Client: The target is YoeB, a putative mRNA interferase from Ignavibacteria. Where does my nanobody sit on it?

Target sequence: MWSNESLRQIKNIKKNQPDEQKYLQKIAALIEDIQKSPFKGLGKPEPLKHKYEGCWSRRINIQDRLIYKVEKKEIQIISILGHYN

Starting nanobody: EVQLVESGGGLVQPGGSLRLSCAASGSISHINAMAWYRQAPGKGRELVAGINFLDLTKYADSVKGRFTISRDNAKNTLYLQMNSLRPEDTAVYYCAFSGNRIRFGSPPDYWGQGTLVTVSS

Predicted structure:
């Protein structure tokens, strides 16, 4: 499930530039990979601490990360940290 | 609740074309993905093509280059253009939508009743 914050972040990314399209494609690929294997795979999955305790990250690029939480039956997209936060 | 109604199925000769439509009625706050699945007799249901709310598409290898998924945001309508049809494309075709939930295994939340496509030599 996309959080309200993560939906705002993703919907605000313009889709008419090649770099924005590649960025969105990377995010979609990470989410698909998380659905197959939530704790290993693409983007160097890492557990987070403190503010994001109980959450994980996957790297979108060198600066930006997709923050997600694994629930019993679903994945929650919490936030995108970096360039778009 | 969302209700999905497929149309456009029928009988076609090999090499022919069909265009499937799926109209969504009702309301949900967010549709994450839309897809076409198919099920041939005696087989499991398989993904044919998908498109998400970012307009990123994916296709089964068996239909790449022949089928095109598209959508009309204003009408909440999903399309599948099927060209160069083959007998092995014979199946019931299902429209499926995923709401805001991102589940393991990626099962769609809403399904249509299906429309039969028969490709007969």
């Amino acid at each position: 499930m996309w959080s309200n914050e993560s939906l705002r972040q993703i919907k605000n990314i313009k889709k008419n530039q090649p770099d924005e399209q590649k960025y969105l494609q990377k995010i979609a690929a990470l989410i698909e990979d998380i659905q197959k294997s939530p704790f290993k795979g693409l983007g160097k999955p890492e557990p987070l601490k403190h503010k994001y305790e109980g959450c994980w990250s996957r790297r979108i690029n060198i600066q930006d990360r997709l923050i997600y939480k694994v629930e019993k039956k679903e994945i929650q997209i919490i936030s995108i940290l970096g360039h778009y936060n | 609740e969302v209700q999905l109604v497929e149309s456009g199925g029928g009988l076609v000769q090999p090499g022919g074309s069909l265009r499937l439509s799926c109209a969504a009625s009702g309301s949900i706050s967010h549709i994450n993905a839309m897809a076409w699945y198919r099920q041939a007799p005696g087989k499991g249901r398989e993904l044919v093509a998908g498109i998400n709310f970012l307009d990123l598409t994916k296709y089964a290898d068996s239909v790449k280059g022949r089928f095109t998924i598209s959508r009309d945001n204003a009408k909440n309508t999903l399309y599948l253009q099927m060209n160069s049809l083959r007998p092995e494309d014979t199946a019931v075709y299902y429209c499926a939508f995923s709401g805001n939930r991102i589940r393991f295994g990626s099962p769609p939340d809403y399904w249509g009743q299906g429309t039969l496509v028969t490709v007969s030599s």

Consultant: Its CDR loops cover a site formed by the target's N-terminus, helices and strands, including Trp2, Leu24, Gln35 and Ile75. Numbering is sequential along each chain, rather than by antibody convention. All structures and binding effects here are computed estimates, untested by experiment.

Client: Binder Asn100 in CDR3 touches target Met1 and hydrogen-bonds to the Trp2 backbone. Imagine changing only asparagine 100 to serine. How would affinity compare?

Consultant: Predicted affinity is far lower, and no reliable pose emerges. Serine may be too short to keep those contacts and too small to compensate through packing.

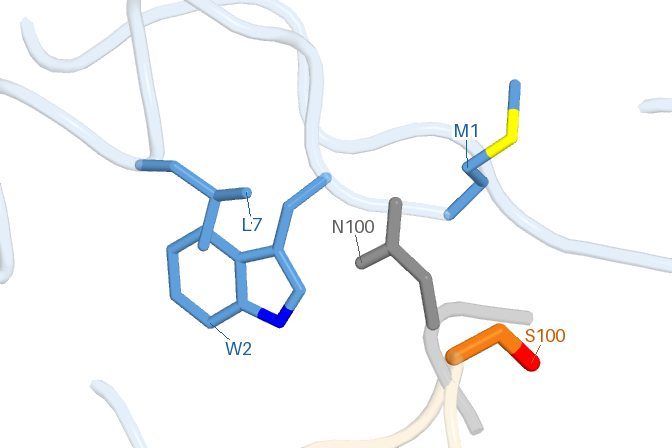
Asparagine 100 to serine is overlaid on the parent pose, with the old side chain gray, the new one orange, and target Met1, Trp2 and Leu7 blue. Only one of the repeated predictions is pictured each time, with dashes for its possible hydrogen bonds; the text goes by what most predictions agree on, which may be fewer bonds.

Client: Binder Ile102 nestles among target Met1, Trp2, Ile31, Gln35, Ile75 and Ile77, while binder Ser106 has no steady contact. Do isoleucine 102 to valine and serine 106 to threonine leave binding intact?

Consultant: No, they severely impair predicted binding, leaving the placement uncertain. Valine may underfill that largely hydrophobic pocket, though the mutations aren't separated.

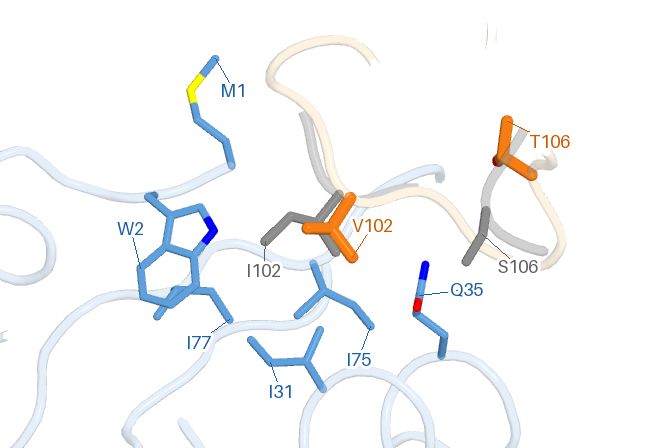
Isoleucine 102 to valine and serine 106 to threonine appear with target Trp2, Ile31, Ile75 and Ile77.

Client: Binder Leu56 in CDR2 rests against target Gln25, and binder Arg103 makes a backbone hydrogen bond to target Gln35. Do leucine 56 to methionine and arginine 103 to proline gain affinity?

Consultant: No, modelled affinity falls sharply, with no dependable pose. Proline restricts the backbone and removes its amide hydrogen, which could disrupt CDR3, but methionine may contribute.

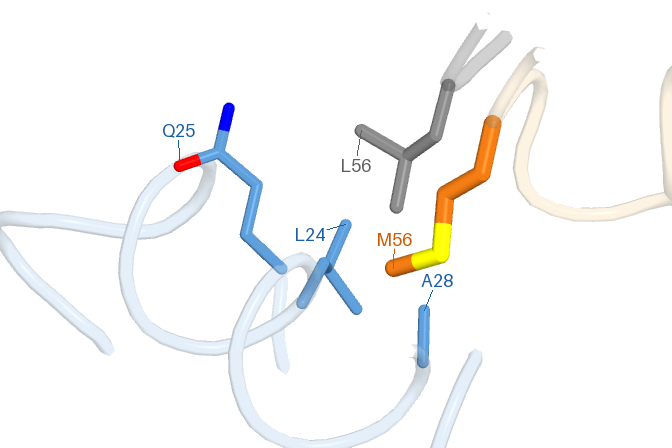
Leucine 56 to methionine is shown beside target Leu24, Gln25 and Ala28.

Client: In CDR2, Phe53 lies against target Trp2, Ile10 and Lys11, and binder Lys58 grazes target Glu32. Briefly, how do phenylalanine 53 to leucine and lysine 58 to asparagine change binding?

Consultant: They greatly erode predicted binding, and the new contacts are unclear. Losing either the aromatic ring or the positive charge near the glutamate could be responsible.

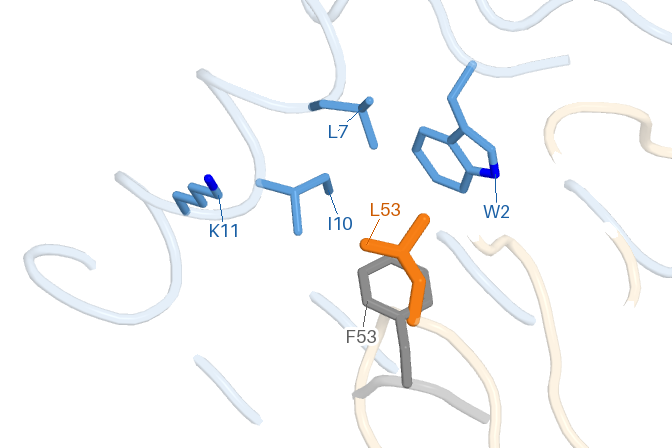
Phenylalanine 53 to leucine appears with target Trp2, Ile10 and Lys11.

Client: Binder Leu54 touches target Ile10 and Leu24. How would a mutant differing only by leucine 54 to threonine compare?

Consultant: Its predicted affinity is higher, so it becomes the parent sequence. Thr54 meets target Leu24 and Gln25 and makes a backbone hydrogen bond to Gln21. Binder Phe53 gains target Ala28, and binder Asn100 adds packing and backbone pairing with target Trp2, although binder Leu56 loses target Gln25. The smaller, polar side chain probably lets CDR2 settle better against this partly polar helix.

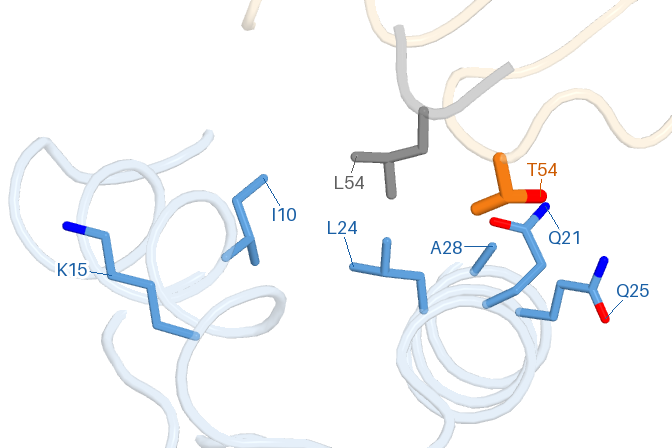
Leucine 54 to threonine is shown with target Ile10, Gln21, Leu24 and Gln25.

Client: Returning to binder Arg103 and its backbone bond to target Gln35, does arginine 103 to tryptophan leave binding intact?

Consultant: No, it is expected to impair binding badly, and no convincing pose remains. A backbone contact doesn't explain this, since tryptophan could in principle make it too.

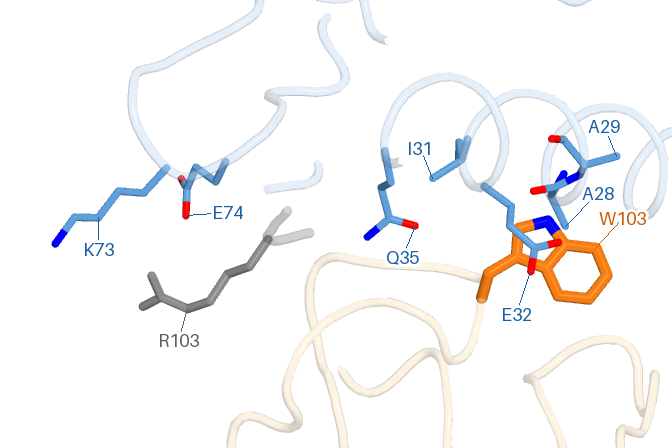
Arginine 103 to tryptophan is overlaid on the parent pose near target Ile31, Glu32 and Gln35.

Client: Binder Arg101 forms a salt bridge with target Glu74. Binder Phe104 contacts target Gln35, Pro38, Val70 and Lys73 through Ile75. Do arginine 101 to isoleucine and phenylalanine 104 to tyrosine raise affinity?

Consultant: No, computed affinity drops steeply, and the interface is unresolved. Isoleucine cannot form the salt bridge, and tyrosine's hydroxyl may be awkward to bury. Either could matter.

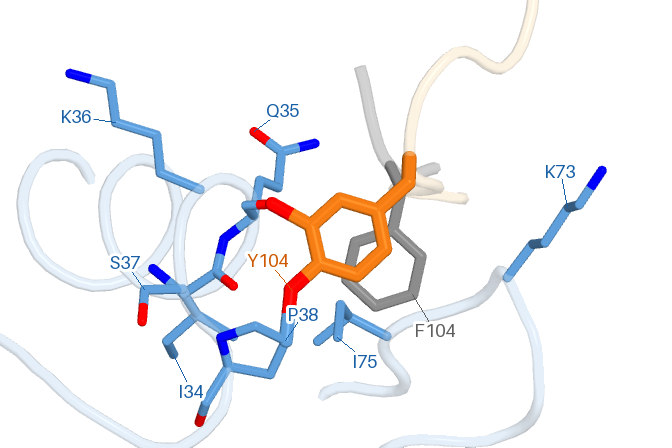
Phenylalanine 104 to tyrosine appears with target Gln35, Pro38, Lys73 and Ile75.

Client: Binder Phe53 now touches target Trp2 and Ala28, and binder Thr54 meets target Gln21, Leu24 and Gln25. What do phenylalanine 53 to leucine and threonine 54 to tryptophan do to binding?

Consultant: They erode it heavily in the prediction, which offers no trustworthy pose. Tryptophan may crowd the helix while leucine gives up aromatic packing.

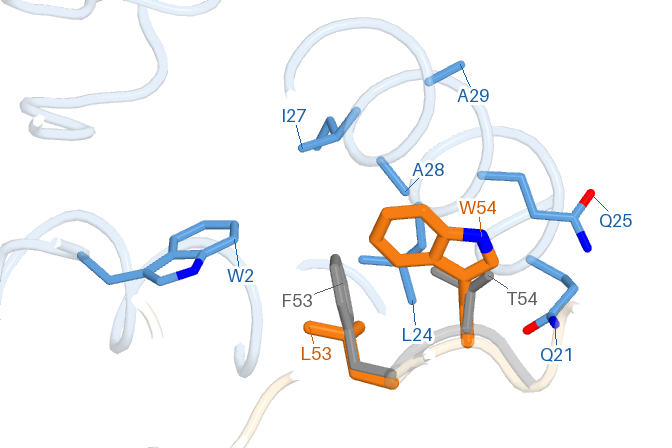
Phenylalanine 53 to leucine and threonine 54 to tryptophan are overlaid on the parent pose by target Trp2, Leu24 and Gln25.

Client: Binder Ala33 in CDR1 has no stable target contact, and binder Ser106 now hydrogen-bonds to target Gln35. Picture alanine 33 to arginine with serine 106 to glycine. How would affinity compare?

Consultant: It is predicted to be higher, and both mutations join the parent sequence. Neither new residue touches the target consistently, so the contacts don't explain the gain.

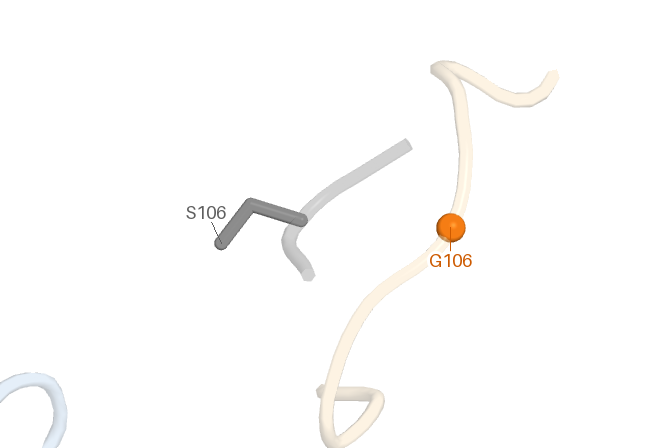
Serine 106 to glycine is shown with the previous binder overlaid on the new pose.

Client: Binder Asn52 brushes target Ala28 and Glu32, while binder Phe104 occupies its patch around target Pro38 and Val70. Does binding survive asparagine 52 to glutamate with phenylalanine 104 to isoleucine?

Consultant: No, modelled binding suffers greatly. Glu52 finds no steady partner, and Ile104 keeps target Gln35, Lys73 and Ile75 but loses Pro38, Val70 and Glu74. Binder Asn100 also loses backbone pairing with target Trp2. Poorer packing or repulsion from target Glu32 could be the cause.

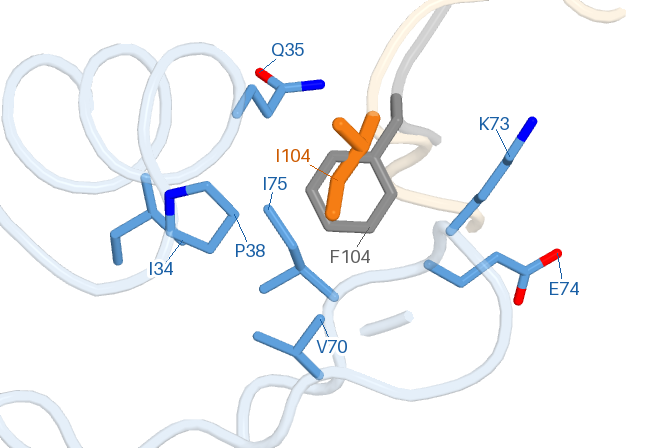
Phenylalanine 104 to isoleucine appears with target Gln35, Pro38, Val70 and Ile75.

Client: Binder His30 touches target Trp2 and Leu7. Binder Phe53 contacts target Trp2 and Ala28, with a backbone hydrogen bond to Lys14. Are histidine 30 to threonine and phenylalanine 53 to isoleucine a gain in affinity?

Consultant: No, predicted affinity is much reduced. Thr30 loses target Trp2 and Ile53 loses target Ala28, though their other contacts persist. The lost ring packing seems to outweigh a new salt bridge between binder Asp55 and target Lys14.

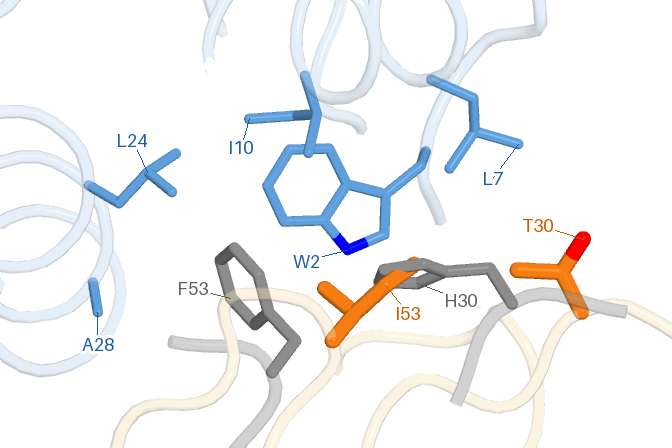
Histidine 30 to threonine and phenylalanine 53 to isoleucine appear with target Trp2, Leu7 and Ala28.

Client: Besides filling its hydrophobic pocket, binder Ile102 pairs backbones with target Ile75. How does isoleucine 102 to proline change binding?

Consultant: It drastically weakens predicted binding, leaving no clear placement. Proline lacks an amide hydrogen and fits strands poorly, so it probably spoils both pairing and packing.

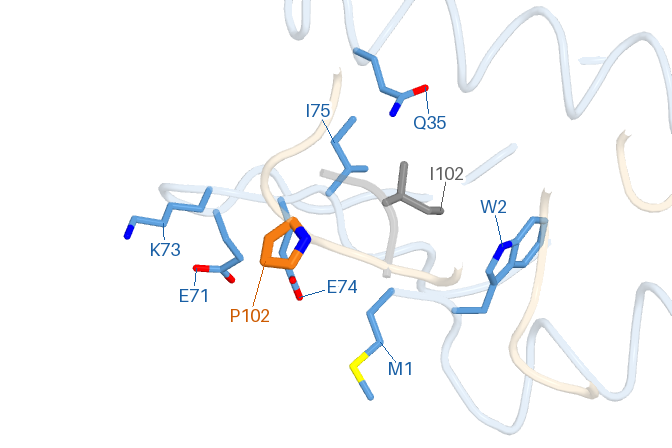
Isoleucine 102 to proline is overlaid on the parent pose near target Trp2, Gln35 and Ile75.

Client: Binder Asn32 hydrogen-bonds to target Trp2, which binder Phe53 also touches. Suppose we change asparagine 32 to glycine and phenylalanine 53 to asparagine. Where would affinity stand?

Consultant: Far below the parent sequence, by prediction, and without a credible pose. Removing a polar partner and a hydrophobic ring plausibly leaves that tryptophan poorly held.

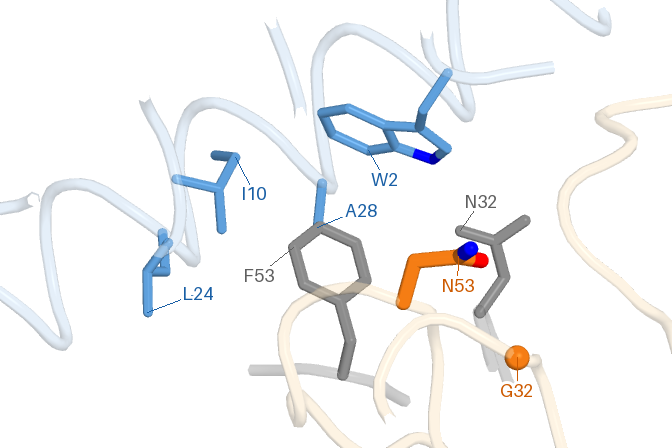
Asparagine 32 to glycine and phenylalanine 53 to asparagine appear with target Trp2, Leu24 and Ala28.

Client: Binder Asn32 and Asn100 both hydrogen-bond to target Trp2, and Asn100 also leans against it. Do asparagine 32 to aspartate and asparagine 100 to lysine preserve binding?

Consultant: No, computed binding is severely impaired, and the geometry is uncertain. Burying charges beside the tryptophan may be costly, though neither mutation can be singled out.

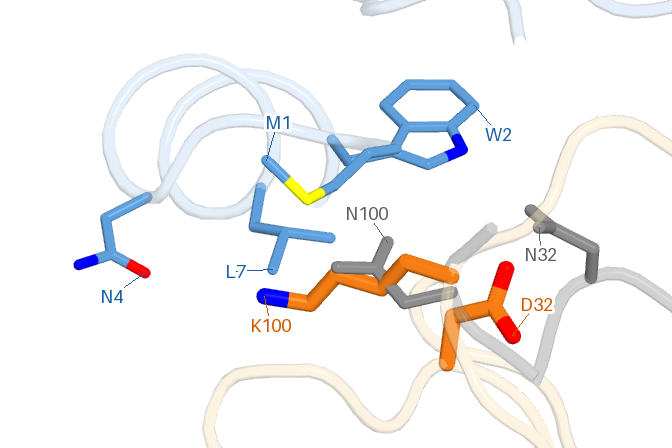
Asparagine 32 to aspartate and asparagine 100 to lysine appear with target Trp2, Asn4 and Leu7.

Client: With binder Asn100 on target Trp2, and binder Phe104 around target Pro38 and Val70, do asparagine 100 to threonine and phenylalanine 104 to leucine increase affinity?

Consultant: Yes, predicted affinity improves, and both enter the parent sequence. Thr100 loses asparagine's side-chain hydrogen bond but keeps packing and backbone pairing with target Trp2, and adds Leu7. Its methyl group, absent in serine, may help. Leu104 gives up target Val70 and Glu74 but retains Pro38, which isoleucine misses. Binder Ile31 now meets target Trp2 and Leu7 as binder His30 and Asn32 disengage, and binder Phe53 gains target Leu24. The credit belongs to the pair.

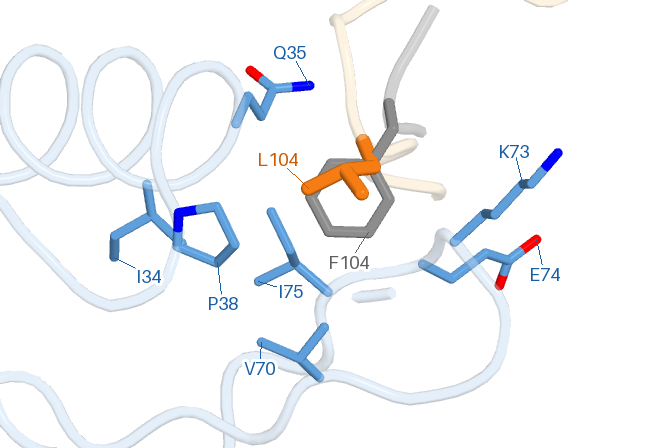
Phenylalanine 104 to leucine is shown with target Gln35, Pro38, Lys73 and Ile75.

Client: Binder Phe53 touches target Trp2, Leu24 and Ala28, and binder Gly105 pairs backbones with target Gln35. How do phenylalanine 53 to tryptophan and glycine 105 to valine affect binding?

Consultant: They strongly erode modelled binding. Those contacts persist, while Trp53 adds target Ile10 and Val105 adds target Lys36, so contacts don't account for the loss. Crowding or backbone strain is possible.

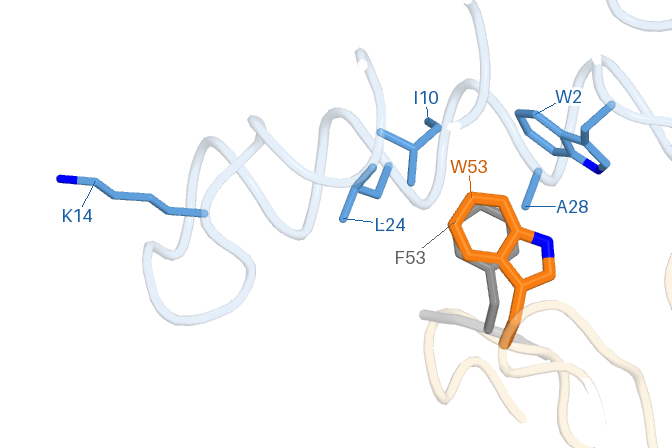
Phenylalanine 53 to tryptophan appears with target Trp2, Ile10, Leu24 and Ala28.

Client: Which design comes out best overall?

Consultant: The one combining alanine 33 to arginine, leucine 54 to threonine, asparagine 100 to threonine, phenylalanine 104 to leucine and serine 106 to glycine. It is predicted to bind far better than the start, with a confidently modelled interface.

Final sequence: EVQLVESGGGLVQPGGSLRLSCAASGSISHINRMAWYRQAPGKGRELVAGINFTDLTKYADSVKGRFTISRDNAKNTLYLQMNSLRPEDTAVYYCAFSGTRIRLGGPPDYWGQGTLVTVSS

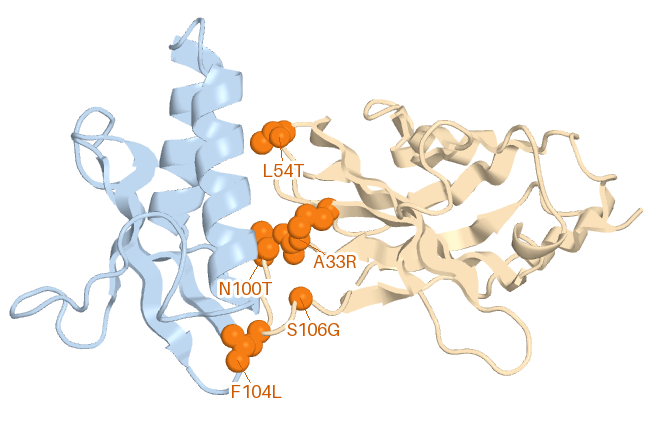
The final complex shows the target in pale blue and the binder in pale orange, with side chains changed from the start as orange spheres.

Client: So what does this target want from a binder?

Consultant: The predictions favor a CDR3 whose backbone hydrogen-bonds to target Trp2, Gln35, Lys73 and Ile75. Binder Ile102 fills the hydrophobic center, flanked by Thr100 against target Leu7 and binder Leu104 reaching target Pro38. Binder Ile31 and Phe53 supply hydrophobic cover for target Trp2, while the binder's small, polar Thr54 suits the helix around target Gln25. Positive binder residues meet target acids, Arg101 with Glu74 and Lys58 with Glu32.

On the binder, the predictions argue against serine at 100, proline at 102 and tryptophan at 103. Paired mutations also caution, less directly, against replacing Phe53, shortening Ile102, putting proline at 103, adding bulk at 54 or 105, charging 32 and 100, or removing those salt bridges.